# Shaping a minibinder against a bacterial oxidoreductase

A tryptophan, with a broad aromatic ring and a nitrogen that can donate a hydrogen bond, is the most distinctive residue of this site. It belongs to our target, a bacterial deazaflavin-dependent oxidoreductase of the nitroreductase family. Nearby lie a glycine-rich loop and a largely hydrophobic helix.

Target sequence: MMHLSTTTSCRWYGALLVSLCLFGGAPAATTWAQTEKPVTKADLEQVANESNVEITTIGRKSGKPHTKPIWFVYDQGHLYLQAGREGKTDWYQNLKKDPQLTLKIATLTFTGKAQFIDEAKETERIHNLFKQKYLAARVAGAVGSSIGHGRAVEVVLPVQ

Starting minibinder, 64 residues: MSPKTKKKVKELRKYLEKQFGDGSQPEPDSDAATIAHFRKLFKDPDEEDDRAMKRRILRAINAA

Predicted complex (target, then binder):
Amino acid sequence: MMHLSTTTSCRWYGALLVSLCLFGGAPAATTWAQTEKPVTKADLEQVANESNVEITTIGRKSGKPHTKPIWFVYDQGHLYLQAGREGKTDWYQNLKKDPQLTLKIATLTFTGKAQFIDEAKETERIHNLFKQKYLAARVAGAVGSSIGHGRAVEVVLPVQ
Amino acid sequence: MSPKTKKKVKELRKYLEKQFGDGSQPEPDSDAATIAHFRKLFKDPDEEDDRAMKRRILRAINAA
């Protein structure tokens, strides 16, 4: 006999609204991760011809994010980057310490993990992909600039 | 290759190394920037057989 406990006028709209408000707040750290959907192969194919990617890496000394526009190629589900100057570049060296990275290509933003490509045949294949996409890479190969034979990196995505 | 053409090729290499050497693309269109810089460097070619070298470079630019 809990006639007051049924509190029809209070319980139905007050309790439901309070419950939704109490569980509506997400921790700040998870909010940005949950607002971005996983990137698909179709999404990558749509941006494959974009001129550059904005890469964000964690500074190996500062611990702070550093963002830079760089070249990229897409090939049959795979994303590749390359670093000239024998890999003596900030973004490449940052990835050596912490391989987590963020990429922005046009409006598409996603995270991935660097996989360093050291095998000679695969490195040469990746160089040729860059030379097909970028005239500056073809000319660099001809005139001996370091980006003509850059250190290759594949970006491994968390969802395939 | 003439000394003047060697100097221009070296300057092109320095430009590409400065602009793109770390994989950076500071220009919105790296191809257009490269073509523009190439045209600037080879606007006054040497009197030796540098036209063959220039045509070879330009042919490589247009190969796709």

The binder has three helices. The first lies against target Val139 and Val143, the following loop runs past target Trp71, the second meets target Leu135, and the third returns to target Val139. All complexes here are modeled, and all outcomes are predictions rather than measurements. Each variant mutates the running best, initially the starting design.

## 1. L12D

The L12D change is predicted to hurt. Leu12, in the binder's first helix, packs against target Val139; with aspartate there, no reliable bound arrangement emerges. A carboxylate is probably costly in this hydrophobic setting, where it sheds water without gaining a partner.

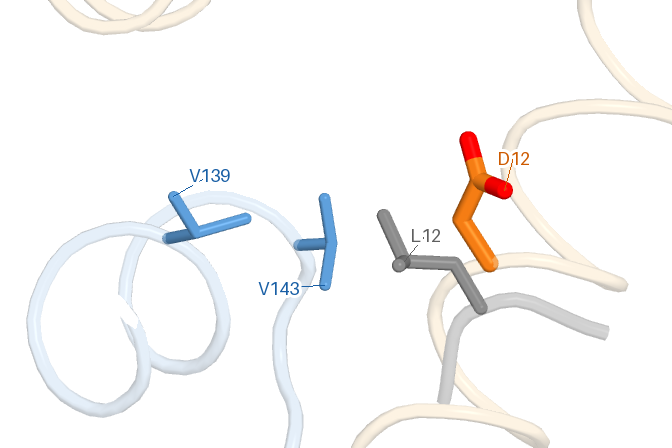
L12D near target Val139 and Val143, with the old side chain gray, the new one orange and target residues blue. These views use one predicted model apiece and draw its polar contacts as dashes; only those that persist from model to model count as bonds in the text.

## 2. E11A and A33G

Together, E11A and A33G strongly favor predicted binding, and this variant becomes the running best. The positions lie in the first and second helices, and neither touches the target steadily, before or after.

The interface shifts elsewhere. Binder Arg56 now packs on target Ala142 and hydrogen-bonds to its backbone, and binder Gln25 gains a backbone hydrogen bond to target Asn52. Binder Glu17 gives up hydrogen bonds to target Ser145 and Ser146. The helices may settle differently, but the contacts do not explain the gain or assign it to either mutation.

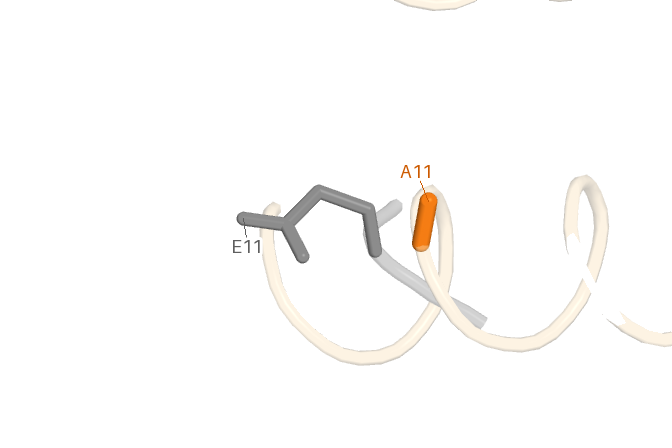
E11A, with no target residue close enough to be drawn.

## 3. T34V and R56A

In the T34V and R56A variant, modeled binding is about as strong as in the running best, which stays unchanged. In the second helix, Val34 keeps threonine's contact with target Leu135 and adds target Val139. In the third, Ala56 loses arginine's hydrogen bond and only grazes target Ala142. The salt bridge from binder Asp22 to target Arg85 also goes. Gains and losses may cancel, or neither position may matter much.

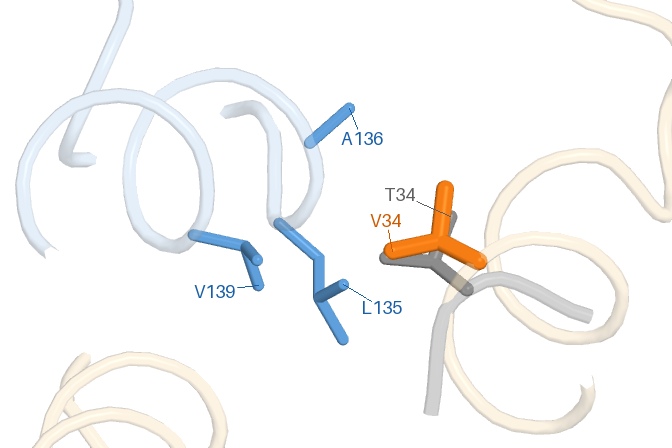
T34V beside target Leu135, Ala136 and Val139.

## 4. G23E and R56I

The G23E and R56I changes appear to hurt predicted binding badly. In the binder's loop, Glu23 keeps glycine's backbone hydrogen bond with target Trp71, packs on that residue, and hydrogen-bonds to target Gln82 and the Gly148 backbone. Ile56 trades arginine's hold on target Ala142 for packing on Val143. Binder Glu17 and Asp22 both lose their salt bridges to target Arg85.

Partly burying a charge may cost more than the new hydrogen bonds repay, though Ile56 could also be responsible.

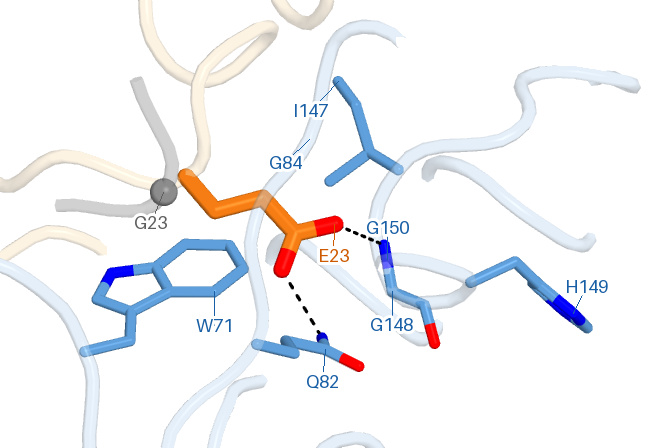
G23E among target Trp71, Gln82, Gly84 and the loop from Ile147 to Gly150.

## 5. L16I and I35K

Placing L16I and I35K in the interface disfavors computed binding. Ile16, in the first helix, still packs on target Val139 and Ala140, and Lys35, in the second, still reaches target Leu135. Binder Glu17 exchanges its salt bridge with target Arg85 for a hydrogen bond to Ser145. Isoleucine's branching near the backbone may fit less well, or lysine's charge may suit the hydrophobic surface poorly.

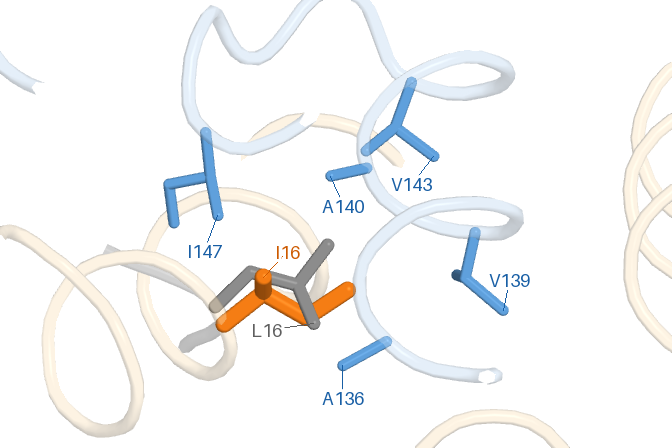
L16I facing target Ala136, Val139, Ala140, Val143 and Ile147.

## 6. E17D and D31L

With E17D and D31L, the predicted bond with the target is far weaker than in the running best. Asp17, in the first helix, is one carbon shorter than glutamate. It loses the salt bridge to target Arg85, keeping a backbone hydrogen bond there and adding hydrogen bonds to target Ser145 and Ser146. Leu31, in the second helix, packs on target Leu135 as aspartate did, while binder Thr34 loses that contact. Shorter reach may matter, but the two mutations are not separated.

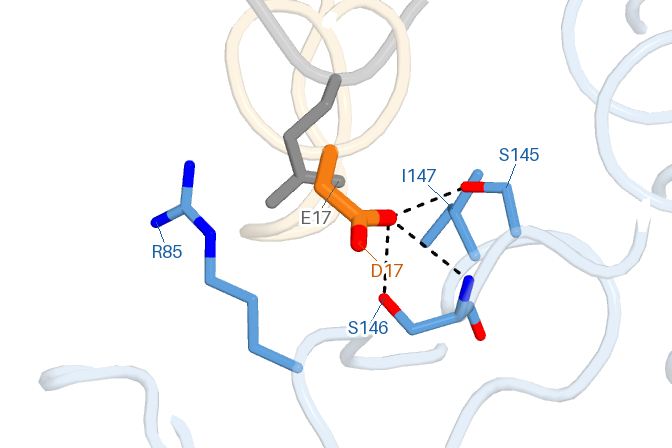
E17D near target Arg85, Ser145, Ser146 and Ile147.

## 7. F20M and I61Y

The F20M and I61Y changes are expected to hurt severely. In the running best, Phe20 of the first helix packs on target Trp71 and Ala136. Ile61 of the third packs on target Leu135 and Val139, and its backbone hydrogen-bonds to Arg138. The variant finds no dependable placement on the target. Losing a flat ring beside the tryptophan could explain this, as could crowding by tyrosine.

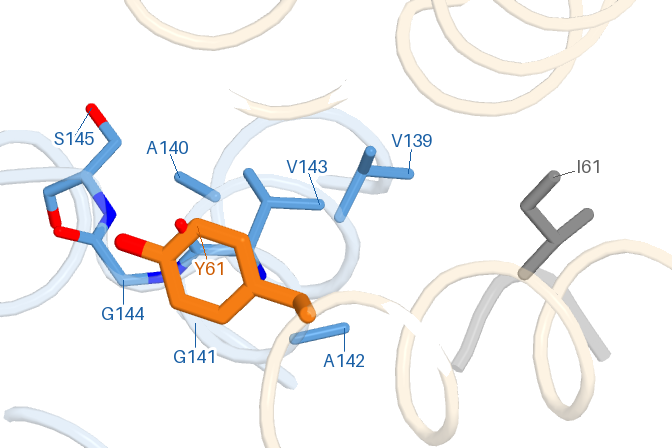
I61Y, with the variant laid onto the earlier design's pose, near the target stretch from Val139 to Ser145.

## 8. R13F and T34M

Combining R13F and T34M strongly disfavors modeled binding. Arg13, in the first helix, packs on target Val143 and Ser145 and hydrogen-bonds to the Val143 backbone, while binder Thr34 rests on target Leu135. After mutation, the complex is too uncertain for us to read contacts. Phenylalanine's side chain cannot donate that hydrogen bond, and methionine may be too long for threonine's place.

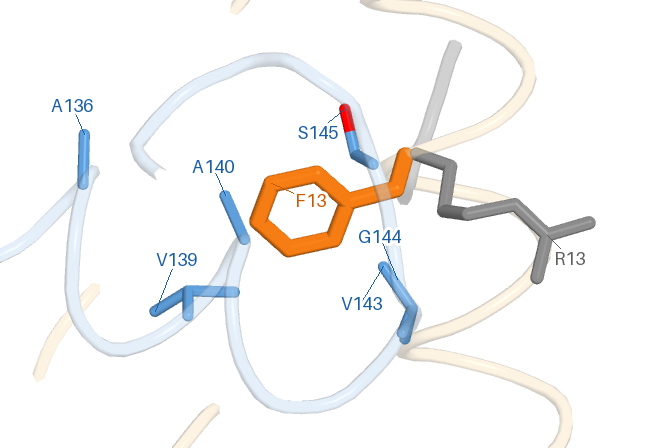
R13F near target Val139, Ala140, Val143, Gly144 and Ser145.

## 9. L12Y and L16Y

In the L12Y and L16Y variant, computed binding is much weaker than in the running best. Binder Leu12 now only brushes target Val139 and Val143, whereas Tyr12 packs on both. Tyr16 adds target Ala136 to leucine's partners, Val139 and Ala140. However, binder Asp22 loses its salt bridge to target Arg85, and binder Ile35 leaves target Leu135. The two rings may wedge the surfaces apart.

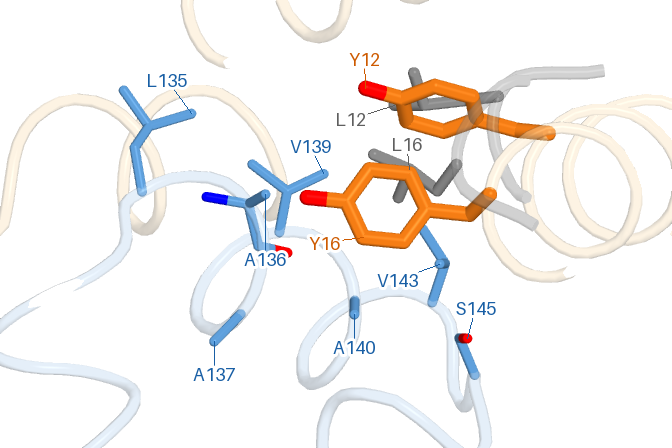
L12Y and L16Y against the target helix, including Ala136, Val139, Ala140 and Val143.

## 10. V9F and I35Y

The V9F and I35Y changes seem to do great harm to predicted binding. Phe9, in the first helix, packs on target Val143 as valine did, but Tyr35 hardly reaches target Leu135. Binder Asp31 gains hydrogen bonds to the target backbone, yet both salt bridges to target Arg85 vanish, as does the backbone bond between binder Gly23 and target Trp71. Added bulk plausibly shifts the binder and strains its loop.

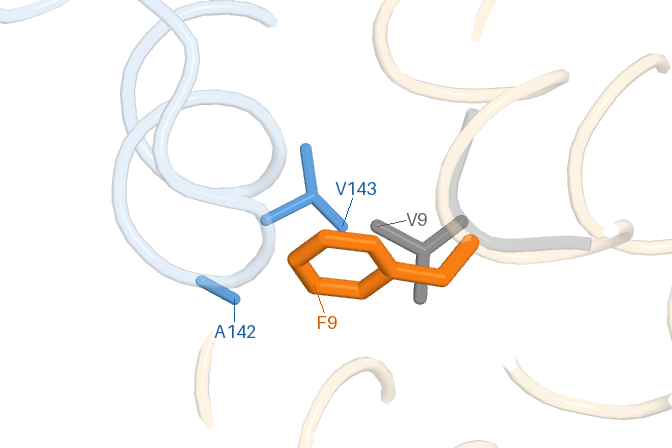
V9F beside target Ala142 and Val143.

## 11. G23M

G23M, within the binding loop, favors predicted binding and joins E11A and A33G in the new running best. Met23 preserves the backbone hydrogen bond with target Trp71 and packs against target Trp71, Gln82, Gly84, Ile147, Gly148 and Gly150. Binder Ile61 loses contact with target Leu135.

This lone mutation can take the credit. Methionine is flexible and uncharged, so it probably fills the pocket that glycine leaves empty without the burial cost that glutamate would pay.

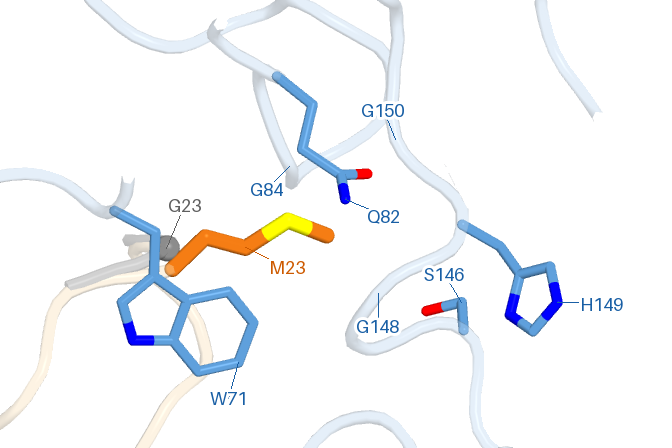
G23M among target Trp71, Gln82, Gly84, Gly148 and Gly150.

## 12. E17D and M23G

With E17D and M23G, the modeled bond with the target is far weaker than in the running best. Gly23 empties the pocket, retaining only its backbone bond with target Trp71. This time Asp17 keeps the salt bridge to target Arg85, but binder Asp22 loses its own.

M23G alone would restore the previous running best, a more modest step down, so E17D probably adds to the loss. Since the bridge from Asp17 survives, its absence cannot be the general explanation.

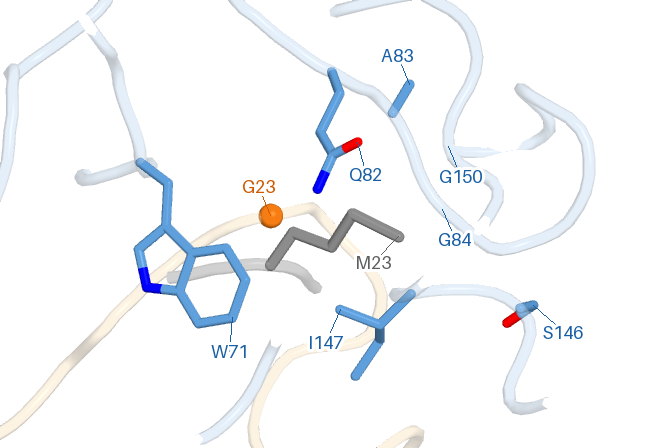
M23G near target Trp71, Gln82, Gly84, Ile147 and Gly150.

## 13. I61V

The I61V change is predicted to hurt greatly. Val61 still packs on target Val139, but the backbone hydrogen bonds from binder positions 61 and 63 to target Arg138 disappear. So does the salt bridge from binder Glu17 to target Arg85. That is a large response to removing one carbon, and it suggests that isoleucine's exact shape helps seat the third helix.

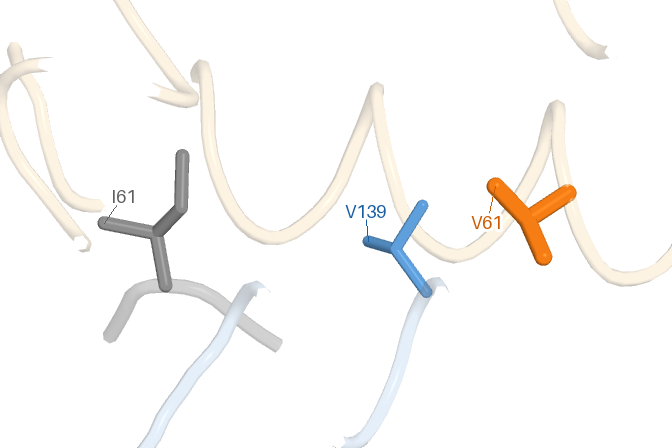
I61V beside target Val139, with the old binder laid onto the new pose.

## 14. I57W

I57W, in the third helix, disfavors computed binding. Trp57 adds target Val139 to isoleucine's contact with Val143. Meanwhile, binder Leu16 leaves target Ala140, binder Arg56 loses its hydrogen bond to target Ala142, and binder Glu17 loses its salt bridge. The large ring appears to make room by displacing its neighbors.

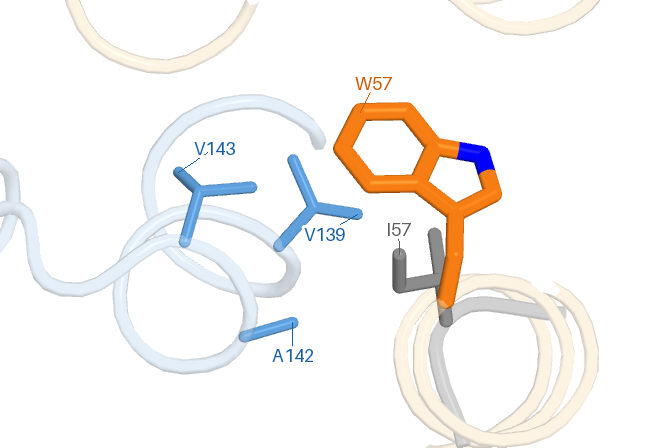
I57W against target Val139, Ala142 and Val143.

## 15. M23A

In the M23A variant, predicted binding is weaker than in the running best. Ala23 keeps both its backbone bond and its packing with target Trp71, but cannot reach target Gln82, Gly84 or the glycine-rich loop. A new backbone hydrogen bond from binder Ser24 to target Trp71 does not compensate. Methionine's advantage therefore seems to come from reaching deeper into the pocket.

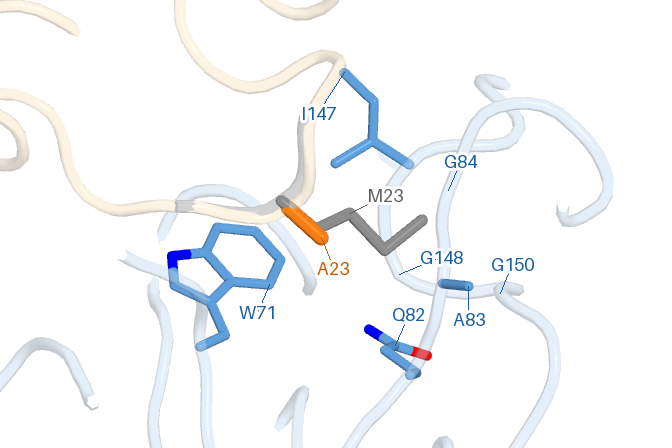
M23A near target Trp71, Gln82, Gly84, Ile147, Gly148 and Gly150.

## 16. L12M and L16Y

The L12M and L16Y changes appear to hurt modeled binding. Met12 packs on target Val143, which leucine only skims, and Tyr16 again covers target Ala136, Val139 and Ala140. No steady contact is lost, so the contacts leave the decline unexplained. It is milder than with two tyrosines, perhaps because methionine is more pliable, although the running best also differs between those comparisons.

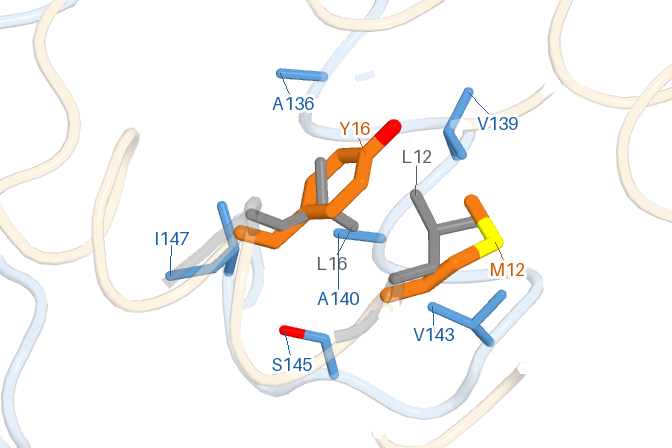
L12M and L16Y facing target Ala136, Val139, Ala140 and Val143.

## 17. L12V and I61F

Pairing L12V and I61F disfavors predicted binding. Val12 packs on target Val143. Phe61 keeps the backbone bond to target Arg138 and the packing on Val139, and adds Leu135. Again, the contacts offer no clear cause. Valine's lower helix propensity or a poor fit of the ring could contribute.

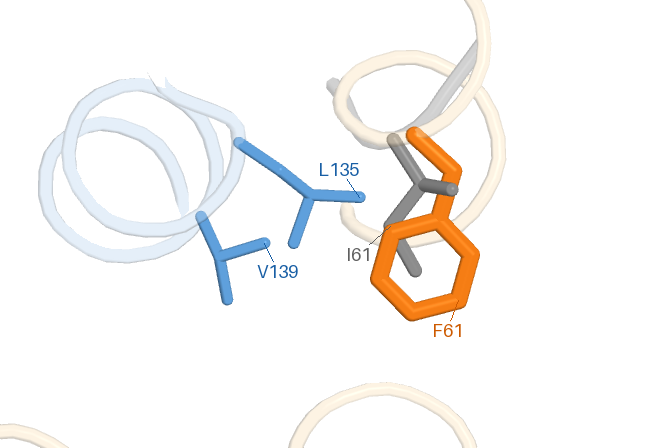
I61F beside target Leu135 and Val139.

## What this target wants

The best design overall is variant 11, carrying E11A, A33G and G23M. It is predicted to bind far better than the start, and its interface is modeled with confidence.

Final sequence: MSPKTKKKVKALRKYLEKQFGDMSQPEPDSDAGTIAHFRKLFKDPDEEDDRAMKRRILRAINAA

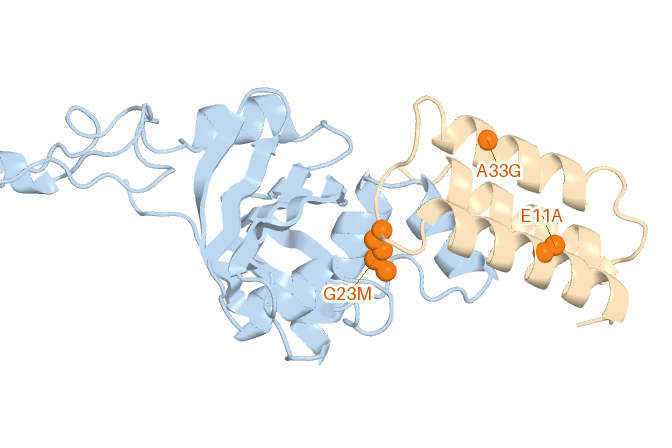
The whole final complex, with the target pale blue, the binder pale orange and side chains that differ from the start as orange spheres.

The predictions favor a long, flexible, uncharged side chain at binder position 23, filling the pocket beside target Trp71 while the backbone keeps its hydrogen bond. Binder Phe20 and Gln25 also engage that tryptophan. Binder Glu17 and Asp22 supply acidic partners for target Arg85, with Asp22 also pairing with target Lys68. Binder Arg13 hydrogen-bonds to the target backbone at Val143. Support for these surrounding residues is less direct, since none is mutated alone.

Along the target helix, from Leu135 to Val143, the predictions favor medium-sized aliphatic side chains: binder Leu12, Leu16, Ile35, Ile57 and Ile61. Away from the interface, they favor Ala11 and Gly33 as a pair.

They argue against a negative charge at binder position 12, a short side chain at 23, valine at 61 and, more tentatively, aspartate at 17. Every variant that adds an aromatic ring against the target helix also fares worse, often despite new contacts. On this target, the predictions reward filling the open pocket and preserving the close fit around it.